The target was a MerR family DNA-binding transcriptional regulator from Natronospirillum.

Target sequence: MPDTKQQTWTINELSREFDITPRSIRFYESEGLLAPAREGQKRIYARKDRVRLKLILRGKRLGFSLAETRELFELYDESNGNNDRQLSVMIRKVRERQAALQQQLVDLRIVQEELRNAEARCWNSMSADGQTRLRDELDNQGGPQ

Starting minibinder sequence: NKLTKEERKKEAKELKKEYKKKIKEAKKKGASKETIEALKDVASFILLFFFGFGGLDESLLDIAEEIVDDVQ

This is the structural model for those sequences.
Amino acid sequence: MPDTKQQTWTINELSREFDITPRSIRFYESEGLLAPAREGQKRIYARKDRVRLKLILRGKRLGFSLAETRELFELYDESNGNNDRQLSVMIRKVRERQAALQQQLVDLRIVQEELRNAEARCWNSMSADGQTRLRDELDNQGGPQ
Amino acid sequence: NKLTKEERKKEAKELKKEYKKKIKEAKKKGASKETIEALKDVASFILLFFFGFGGLDESLLDIAEEIVDDVQ
């Protein structure tokens, strides 16, 4: 049985699908990122508008500005594929994301070391009897499961 | 030079399979949900913009939709 793919969407359908407000969708249109057709006062979003909306939202999560996203859309529209300007935008953003990830690794390492130090202080402040009891309890936590 | 539309579709499908495998492996290694979503975002952007599928060309729209829906 052939699939009947949905070909058009209303603003409310897209709002629900992506959990964003209709105001946000209209804002992206005003910024030149979406170009729905009109049927009277209704905006009718085509398949390409839905793809673009997904890309706008993913770009925001990756740290792309709307202006950067617009530039990518414009470069794509003008070219039949890869070009140096589109690739340069992608390379710069990838590098920014890699640097942010590297900083997160540094921050996590710092927290891990402070947690290790805190545990050591707790053990060193505990009585010998307390240490023995707790070590026994921790060893027994690995019981059968 | 420039890849044909059919060559771009083929390479994008192969690369999409690689990203899906990497995402599965990351899940098995206990990667956080945030990390999995970041991998999906990188994959979809690379596939769409590197292979030129993210826009207005009607002949490429089916693969662009497949990329944004399946990589998620």

All structures were computed, and the effect of each mutation was inferred from the modelled interface rather than measured.

## Mutant 1: Phe53→Asp

Phe53→Asp, in the loop between binder helices 2 and 3, left predicted binding about the same as for the starting design, which remained the reference. Phe53 had only grazed target Tyr76, and the aspartate did likewise. Elsewhere, binder Ser44 and Val68 lost their packing against target Arg58 and Val51, respectively. The aromatic ring apparently contributed little in this pose.

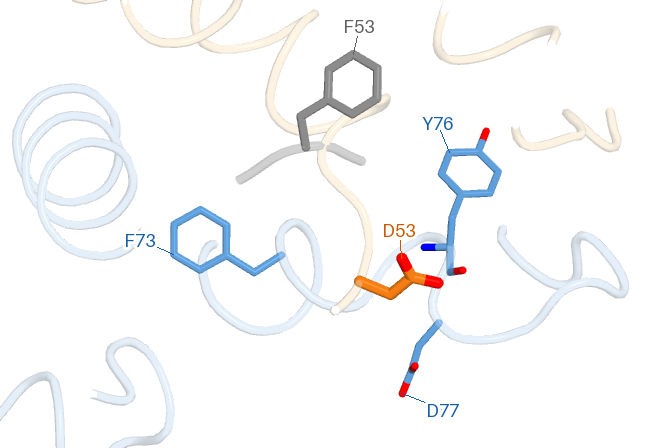
Phe53→Asp beside target Phe73, Tyr76 and Asp77, with the old binder laid onto the new pose; in the close-ups the old side chain is gray, the new one orange and the target's residues blue. Here and below, any dashes link polar atoms that lie close in one sampled model; the text goes by what most predictions agree on, which may be fewer bonds.

## Mutant 2: Glu58→Gln

The predicted effect of Glu58→Gln, in binder helix 3, was neutral, and the mutation was not kept. The glutamate had no stable partner on the target, so removing its charge broke no salt bridge, and the glutamine merely brushed target Gln7 and Arg47. The binder loop gained contacts with target Leu55 and Tyr76, while binder Asp41 and Val68 lost some packing.

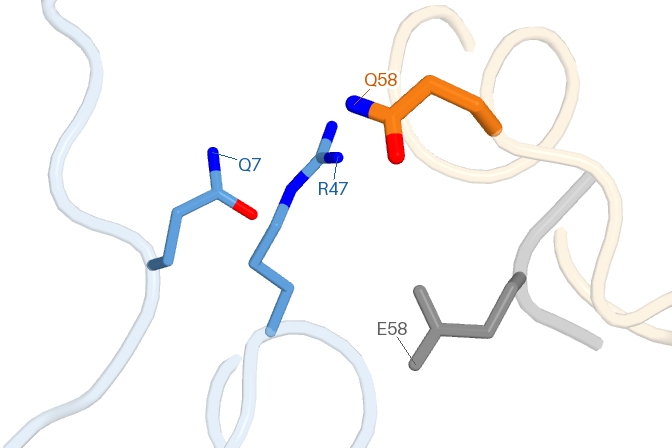
Glu58→Gln with target Gln7 and Arg47, the old binder laid onto the new pose.

## Mutant 3: Lys2→His

With Lys2→His, near the binder's N terminus, predicted binding was essentially unchanged. The lysine had made only a glancing contact with Asn80 in a target loop, and the histidine made no lasting contact, suggesting a position peripheral to the interface. The reference was retained.

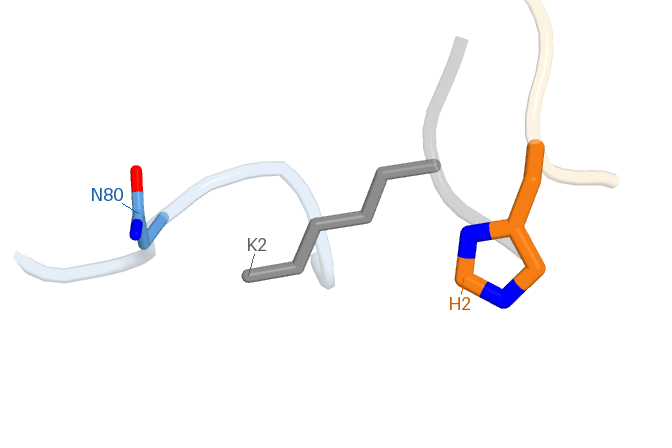
Lys2→His and target Asn80.

## Mutant 4: Glu37→Asp

Glu37→Asp, in binder helix 2, gave neither a predicted gain nor a loss and was set aside. Glu37 had formed a salt bridge with target Arg61, which the aspartate, shorter by one methylene, scarcely reached. That bridge seemed dispensable in this pose, perhaps because binder Asp41 also paired with Arg61.

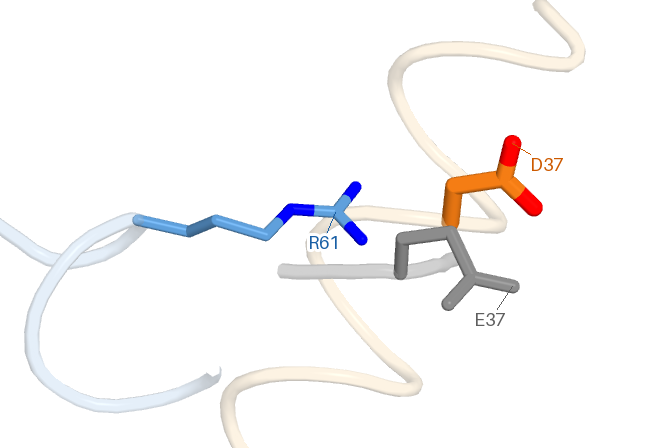
Glu37→Asp and target Arg61.

## Mutant 5: positions 38, 45, 56 and 58

The mutant combining Ala38→Ile, Phe45→Tyr, Leu56→Tyr and Glu58→Asp was predicted to bind better and became the reference.

The pose shifted. In helix 2, Phe45 had lain against a largely nonpolar target patch formed by Leu55, Arg58, Gly59, Leu62, Phe64, Leu72 and Met90, and the tyrosine kept all of these except Leu72. In helix 3, Asp58 engaged the target where the glutamate had not, forming a salt bridge with Arg47 and a hydrogen bond to Gln7. Position 38 in helix 2 had no stable contact before or after, and Tyr56 in the loop gave up the leucine's packing on target Lys48 and Arg52.

Elsewhere, binder Leu48 reached target Lys54 and Phe53 settled against target Tyr76, while binder Glu65 and Val68 lost packing. The new charge pair was a plausible contributor, but no single mutation could be credited.

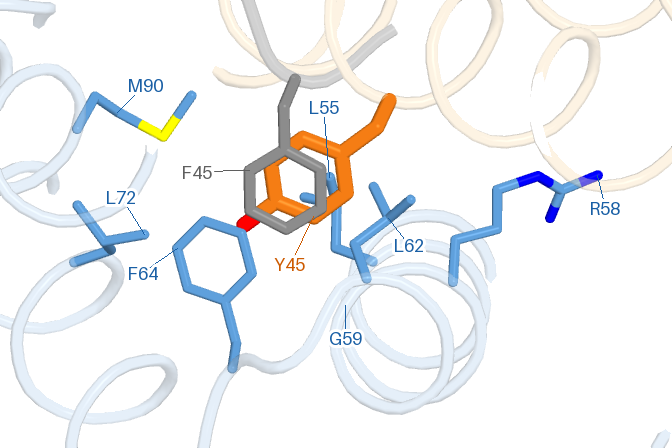
Phe45→Tyr among target Leu55, Arg58, Gly59, Leu62, Phe64, Leu72 and Met90.

## Mutant 6: Leu61→Ile

Leu61→Ile, in binder helix 3, made no appreciable difference to predicted binding and was not adopted. The leucine had rested on target Arg47 and Val51. Its β-branched isomer retained only Val51, so the packing on Arg47 appeared to matter little.

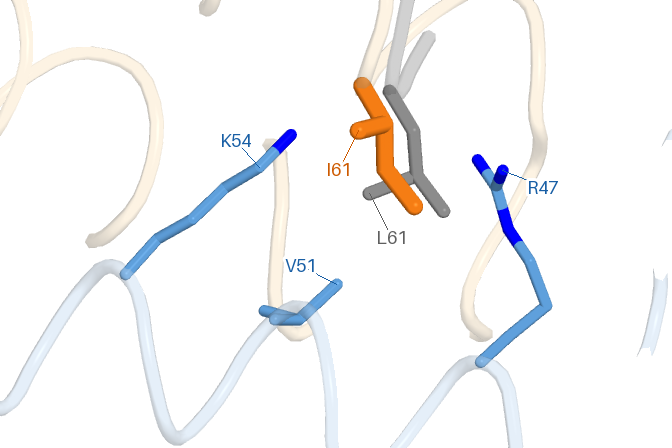
Leu61→Ile with target Arg47, Val51 and Lys54.

## Mutant 7: Leu61→His

The Leu61→His mutant was expected to bind about as well as the reference, which stayed in place. The more polar histidine lost Val51 and only skimmed Arg47 on the target. Together with the isoleucine result, this suggested that neither of the leucine's contacts was essential.

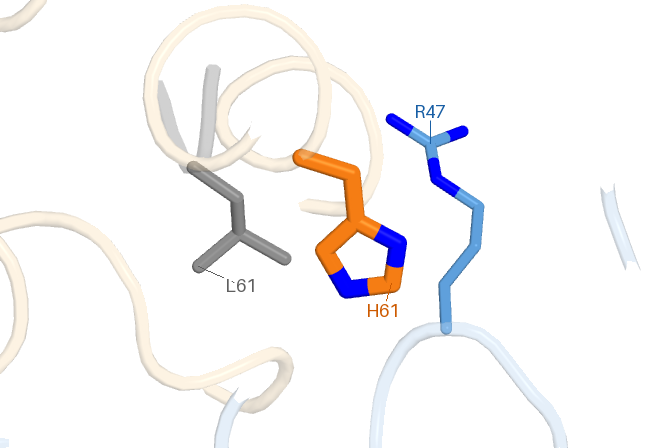
Leu61→His and target Arg47, the old binder laid onto the new pose.

## Mutant 8: positions 44, 52, 53 and 61

Predicted binding was weaker with Ser44→Ala, Gly52→Asn, Phe53→Arg and Leu61→Glu together, and the set was discarded.

In helix 2, Ala44 lacked the hydroxyl through which the serine had bonded to target Arg58. In the loop, Arg53 abandoned the phenylalanine's contacts with target Leu55, Phe73 and Tyr76 for Asn83, while Asn52 packed and hydrogen-bonded with Tyr76, in place of the glycine's faint contact with target Val51. Glu61 exchanged the leucine's packing for a salt bridge with target Lys54. The pose moved, and binder Phe49 left target Gln86 and Leu87, although it gained Leu72. The new polar contacts may not have compensated for the lost packing, but the cause was not isolated.

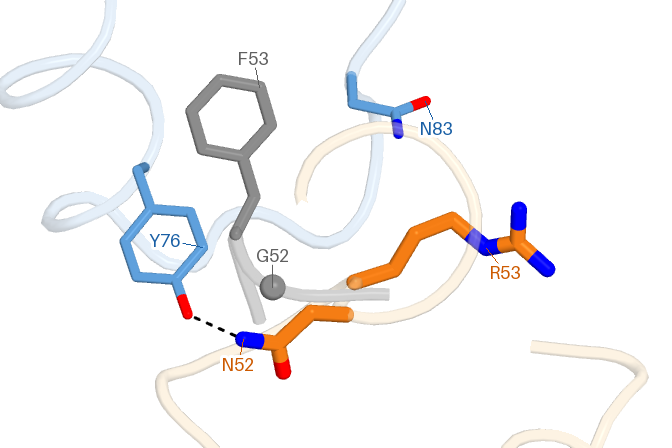
Phe53→Arg and Gly52→Asn with target Tyr76 and Asn83, the old binder laid onto the new pose.

## Mutant 9: positions 42, 48, 53 and 58

Val42→Met, Leu48→Trp, Phe53→Val and Asp58→Tyr jointly produced a predicted loss and were not carried forward.

Met42, in helix 2, lay against target Leu62 as the valine had. The bulky Trp48 kept target Leu55, lost Lys54 and reached Phe73 and Tyr76, which binder Phe53 had formerly covered. Val53 preserved only the backbone hydrogen bond to Tyr76. Tyr58 spread over target Arg47, Lys48 and Val51 but forfeited the aspartate's salt bridge and hydrogen bond. The missing charge pair or the extra bulk at position 48 could have been responsible, and new loop contacts with target Lys48, Arg52 and Tyr76 did not offset the loss.

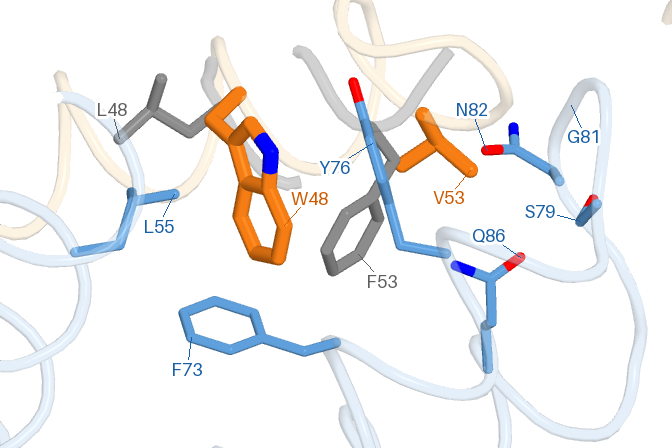
Phe53→Val and Leu48→Trp with target residues including Leu55, Phe73 and Tyr76, the old binder laid onto the new pose.

## Mutant 10: Asp62→Asn

Asp62→Asn, in binder helix 3, had a negative predicted effect, and the aspartate was kept. Asp62 had formed salt bridges with target Lys5 and Arg47, whereas the neutral amide managed only a hydrogen bond to Arg47. The pose also shifted, with some new packing on target Val51 but loss of the bond between binder Ser44 and target Arg58. Because the two side chains are nearly the same size, the result pointed to a need for negative charge opposite this basic patch.

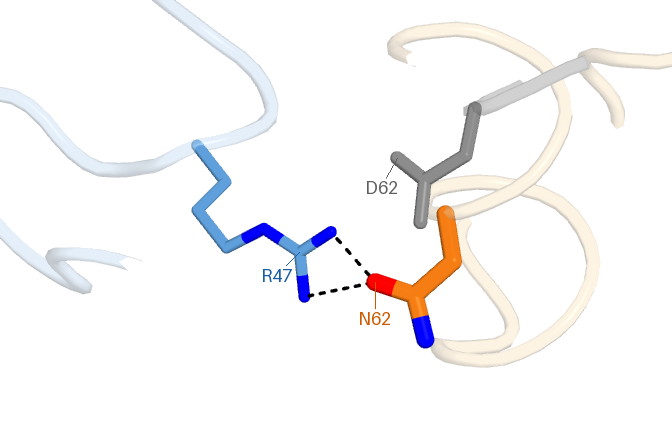
Asp62→Asn and target Arg47, the old binder laid onto the new pose.

## Mutant 11: Leu48→Gln

The Leu48→Gln mutant, altered in helix 2, was expected to be a weaker binder and was dropped. Leu48 had packed against target Lys54 and Leu55. The mutant could not be placed on the target with confidence, so its contacts were uncertain. A polar amide probably suited this nonpolar contact poorly.

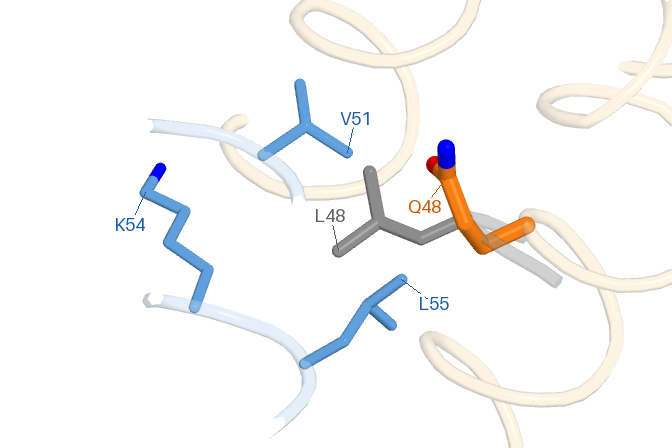
Leu48→Gln with target Val51, Lys54 and Leu55.

## Mutant 12: Phe53→Tyr

Predicted binding held level with Phe53→Tyr, and the reference was unchanged. The tyrosine preserved the phenylalanine's contacts with target Leu55, Phe73 and Tyr76, added packing on Lys48, Arg52 and Asp77, and hydrogen-bonded to the last two. The contacts did not explain why this richer network brought no benefit.

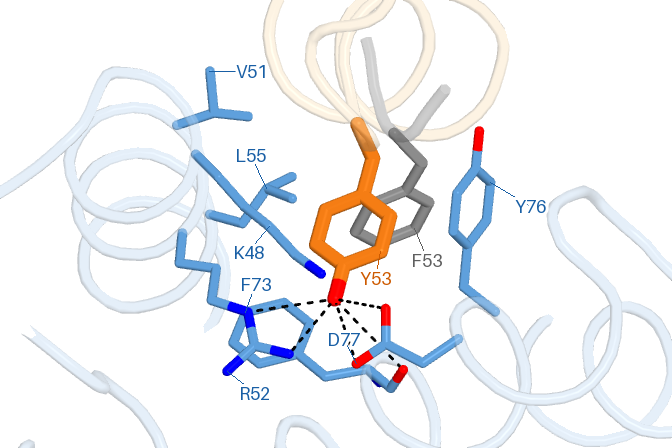
Phe53→Tyr with target Lys48, Val51, Arg52, Leu55, Phe73, Tyr76 and Asp77.

## Mutant 13: Val42→Met

On its own, Val42→Met had no clear predicted effect and was not retained. Both hydrophobic side chains packed on target Leu62, and the longer one found no further partner. This made it an unlikely sole cause of the predicted loss in mutant 9.

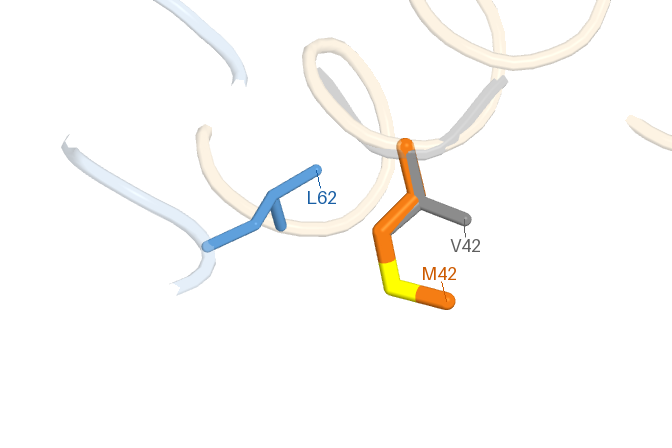
Val42→Met and target Leu62.

## Mutant 14: Ser44→Leu

Ser44→Leu, in binder helix 2, brought a predicted gain, and this mutant became the reference. The serine had packed and hydrogen-bonded with target Arg58, whereas the leucine lay against target Leu55 in a shifted pose. Further along the helix, binder Glu37 gained salt bridges with target Arg58 and Arg61, and Ile38 came to rest on Arg61. Binder Tyr45, Leu48 and Phe49 gave up packing on target Arg58, Lys54 and Gln86, respectively. Covering more of Leu55 with a nonpolar side chain, while an acidic residue took up Arg58, probably outweighed the lost hydrogen bond.

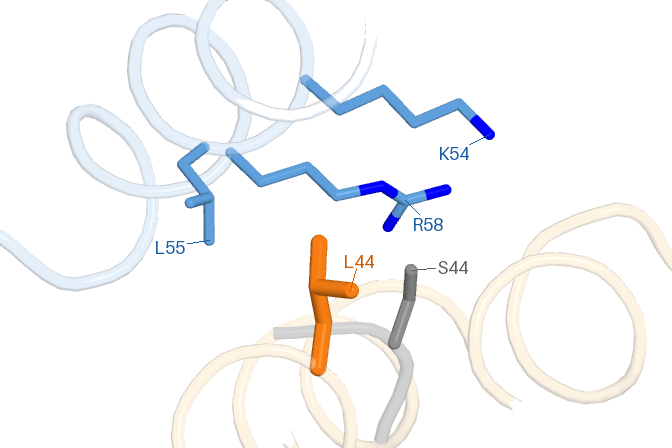
Ser44→Leu with target Lys54, Leu55 and Arg58.

## Mutant 15: positions 49, 54, 61 and 68

The mutant carrying Phe49→Glu, Gly54→Ser, Leu61→Ser and Val68→Ile was predicted to bind far worse and was rejected.

In helix 2, Phe49 had nestled among target Leu55, Leu72, Phe73 and Tyr76. The glutamate lost that packing, instead hydrogen-bonding to Tyr76 and Gln86 and lying against Gln86 and Leu87. Neighbouring Tyr45 and Phe50 lost their packing on target Leu72 and Leu87, respectively. Loop residue 54 touched the target only lightly before and after, Ser61 lost the leucine's packing, and Ile68 in helix 3 met target Arg58 as the valine had. Replacing an aromatic ring with a charge at a hydrophobic site was the likeliest cause, although it was not tested alone.

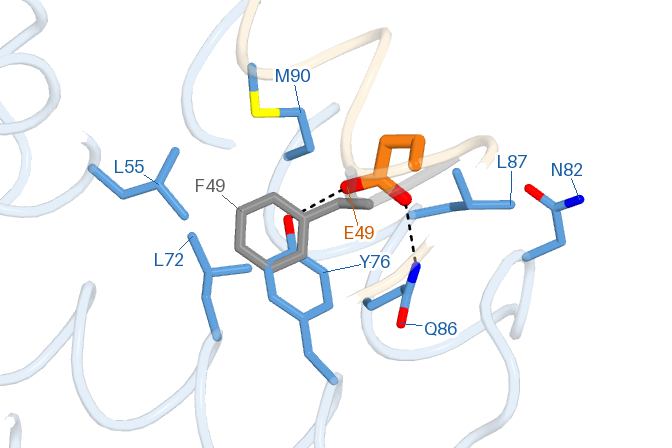
Phe49→Glu with target Leu55, Leu72, Tyr76, Asn82, Gln86, Leu87 and Met90.

## Mutant 16: positions 8, 34, 37 and 54

A large predicted loss followed Arg8→Gly, Glu34→Gln, Glu37→Asp and Gly54→Ser, none of which was kept.

In helix 2, Gln34 lost the glutamate's packing on target Arg61, and Asp37 still paired with Arg61 but no longer with Arg58. Gly8 in helix 1 and Ser54 in the loop lost only marginal contacts. Binder Ile38 also parted from target Arg61, and Phe49 from target Leu55 and Phe73. Glu37→Asp had been neutral before, but in a pose without the Arg58 bridge. Glycine might also have destabilized helix 1, or serine might have hindered the loop's turn. Gly54→Ser was shared with mutant 15, which raised suspicion without establishing its role.

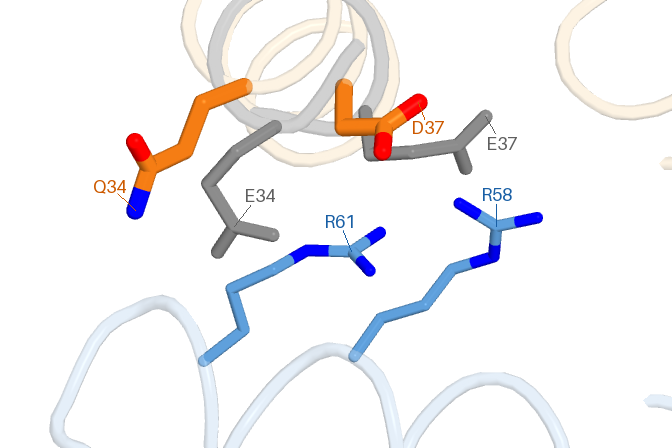
Glu37→Asp and Glu34→Gln with target Arg58 and Arg61.

## Mutant 17: Phe53→Gly

Predicted binding was stronger with Phe53→Gly, and the mutation was kept. In the reference pose, Phe53 again only grazed target Tyr76. The glycine made light contacts with Tyr76 and with target loop residues Ser79, Asn80 and Gly81. Binder Leu48 gained packing on target Tyr76, Phe49 on Gln86, and Glu37 a backbone hydrogen bond to Arg58. Binder Tyr45 left target Leu72, and backbone bonds to target Asn83 were lost. Since aspartate and tyrosine here had been neutral in earlier references, the benefit may have come from glycine's small size and backbone freedom, which could let the loop settle around Tyr76.

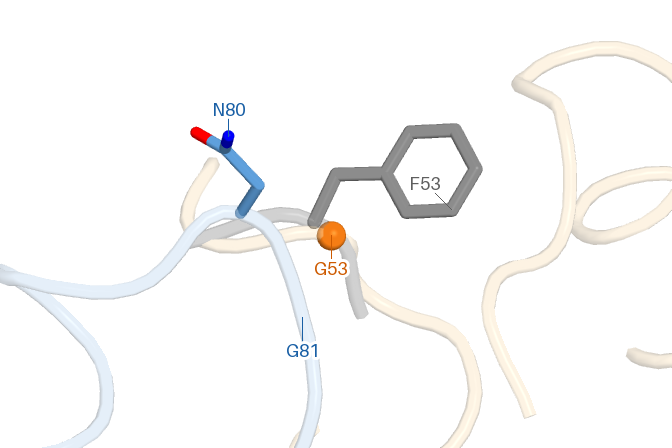
Phe53→Gly with target Asn80 and Gly81.

## The final design and the target's preferences

Mutant 17 was the best design overall. It carried Ala38→Ile, Ser44→Leu, Phe45→Tyr, Phe53→Gly, Leu56→Tyr and Glu58→Asp, had a confidently modelled interface, and was predicted to bind far better than the starting design.

Final sequence: NKLTKEERKKEAKELKKEYKKKIKEAKKKGASKETIEILKDVALYILLFFFGGGGYDDSLLDIAEEIVDDVQ

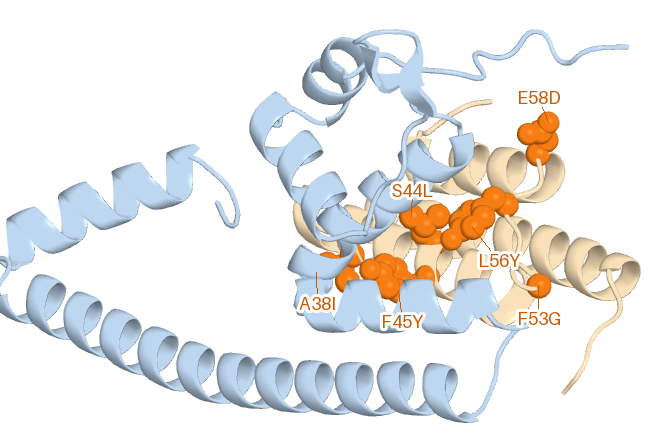
The final complex, with the target pale blue, the binder pale orange and the side chains that differ from the start as orange spheres.

The predictions favored a hydrophobic face on binder helix 2, centered on target Leu55. Leucines at 44 and 48 and aromatic residues at 45 and 49 all converged on it. Tyr45 bonded to the Leu55 backbone and extended to target Leu62, Phe64 and Met90, Phe49 reached Leu72, Phe73 and Tyr76, and Phe50 covered Leu87.

Around this core, the models favored acidic side chains facing the target's basic residues. Binder Glu37 and Asp41 paired with target Arg58 and Arg61. On helix 3, Asp58, Asp62 and Glu65 converged on target Arg47, with Asp62 also reaching Lys5, and Asp69 paired with Arg50 and Lys54 despite lying near the like-charged Glu17. Of these, only the charge of Asp62 was shown to matter by a single mutation.

In the loop, the predictions favored glycine at 53. Binder Gly52, Gly54 and Gly55 made backbone hydrogen bonds with target Tyr76, while Tyr56 packed on it and bonded to target Arg52 and Asp77. Positions 2, 42 and 61 tolerated the single mutations tried.

The predictions argued against a polar residue at 48 and against neutralizing Asp62. On the weaker evidence of combined mutants, they also disfavored a charge at 49, tryptophan at 48, tyrosine at 58, side chains at 52 and 54, and shortening Glu37 once it bridged both arginines.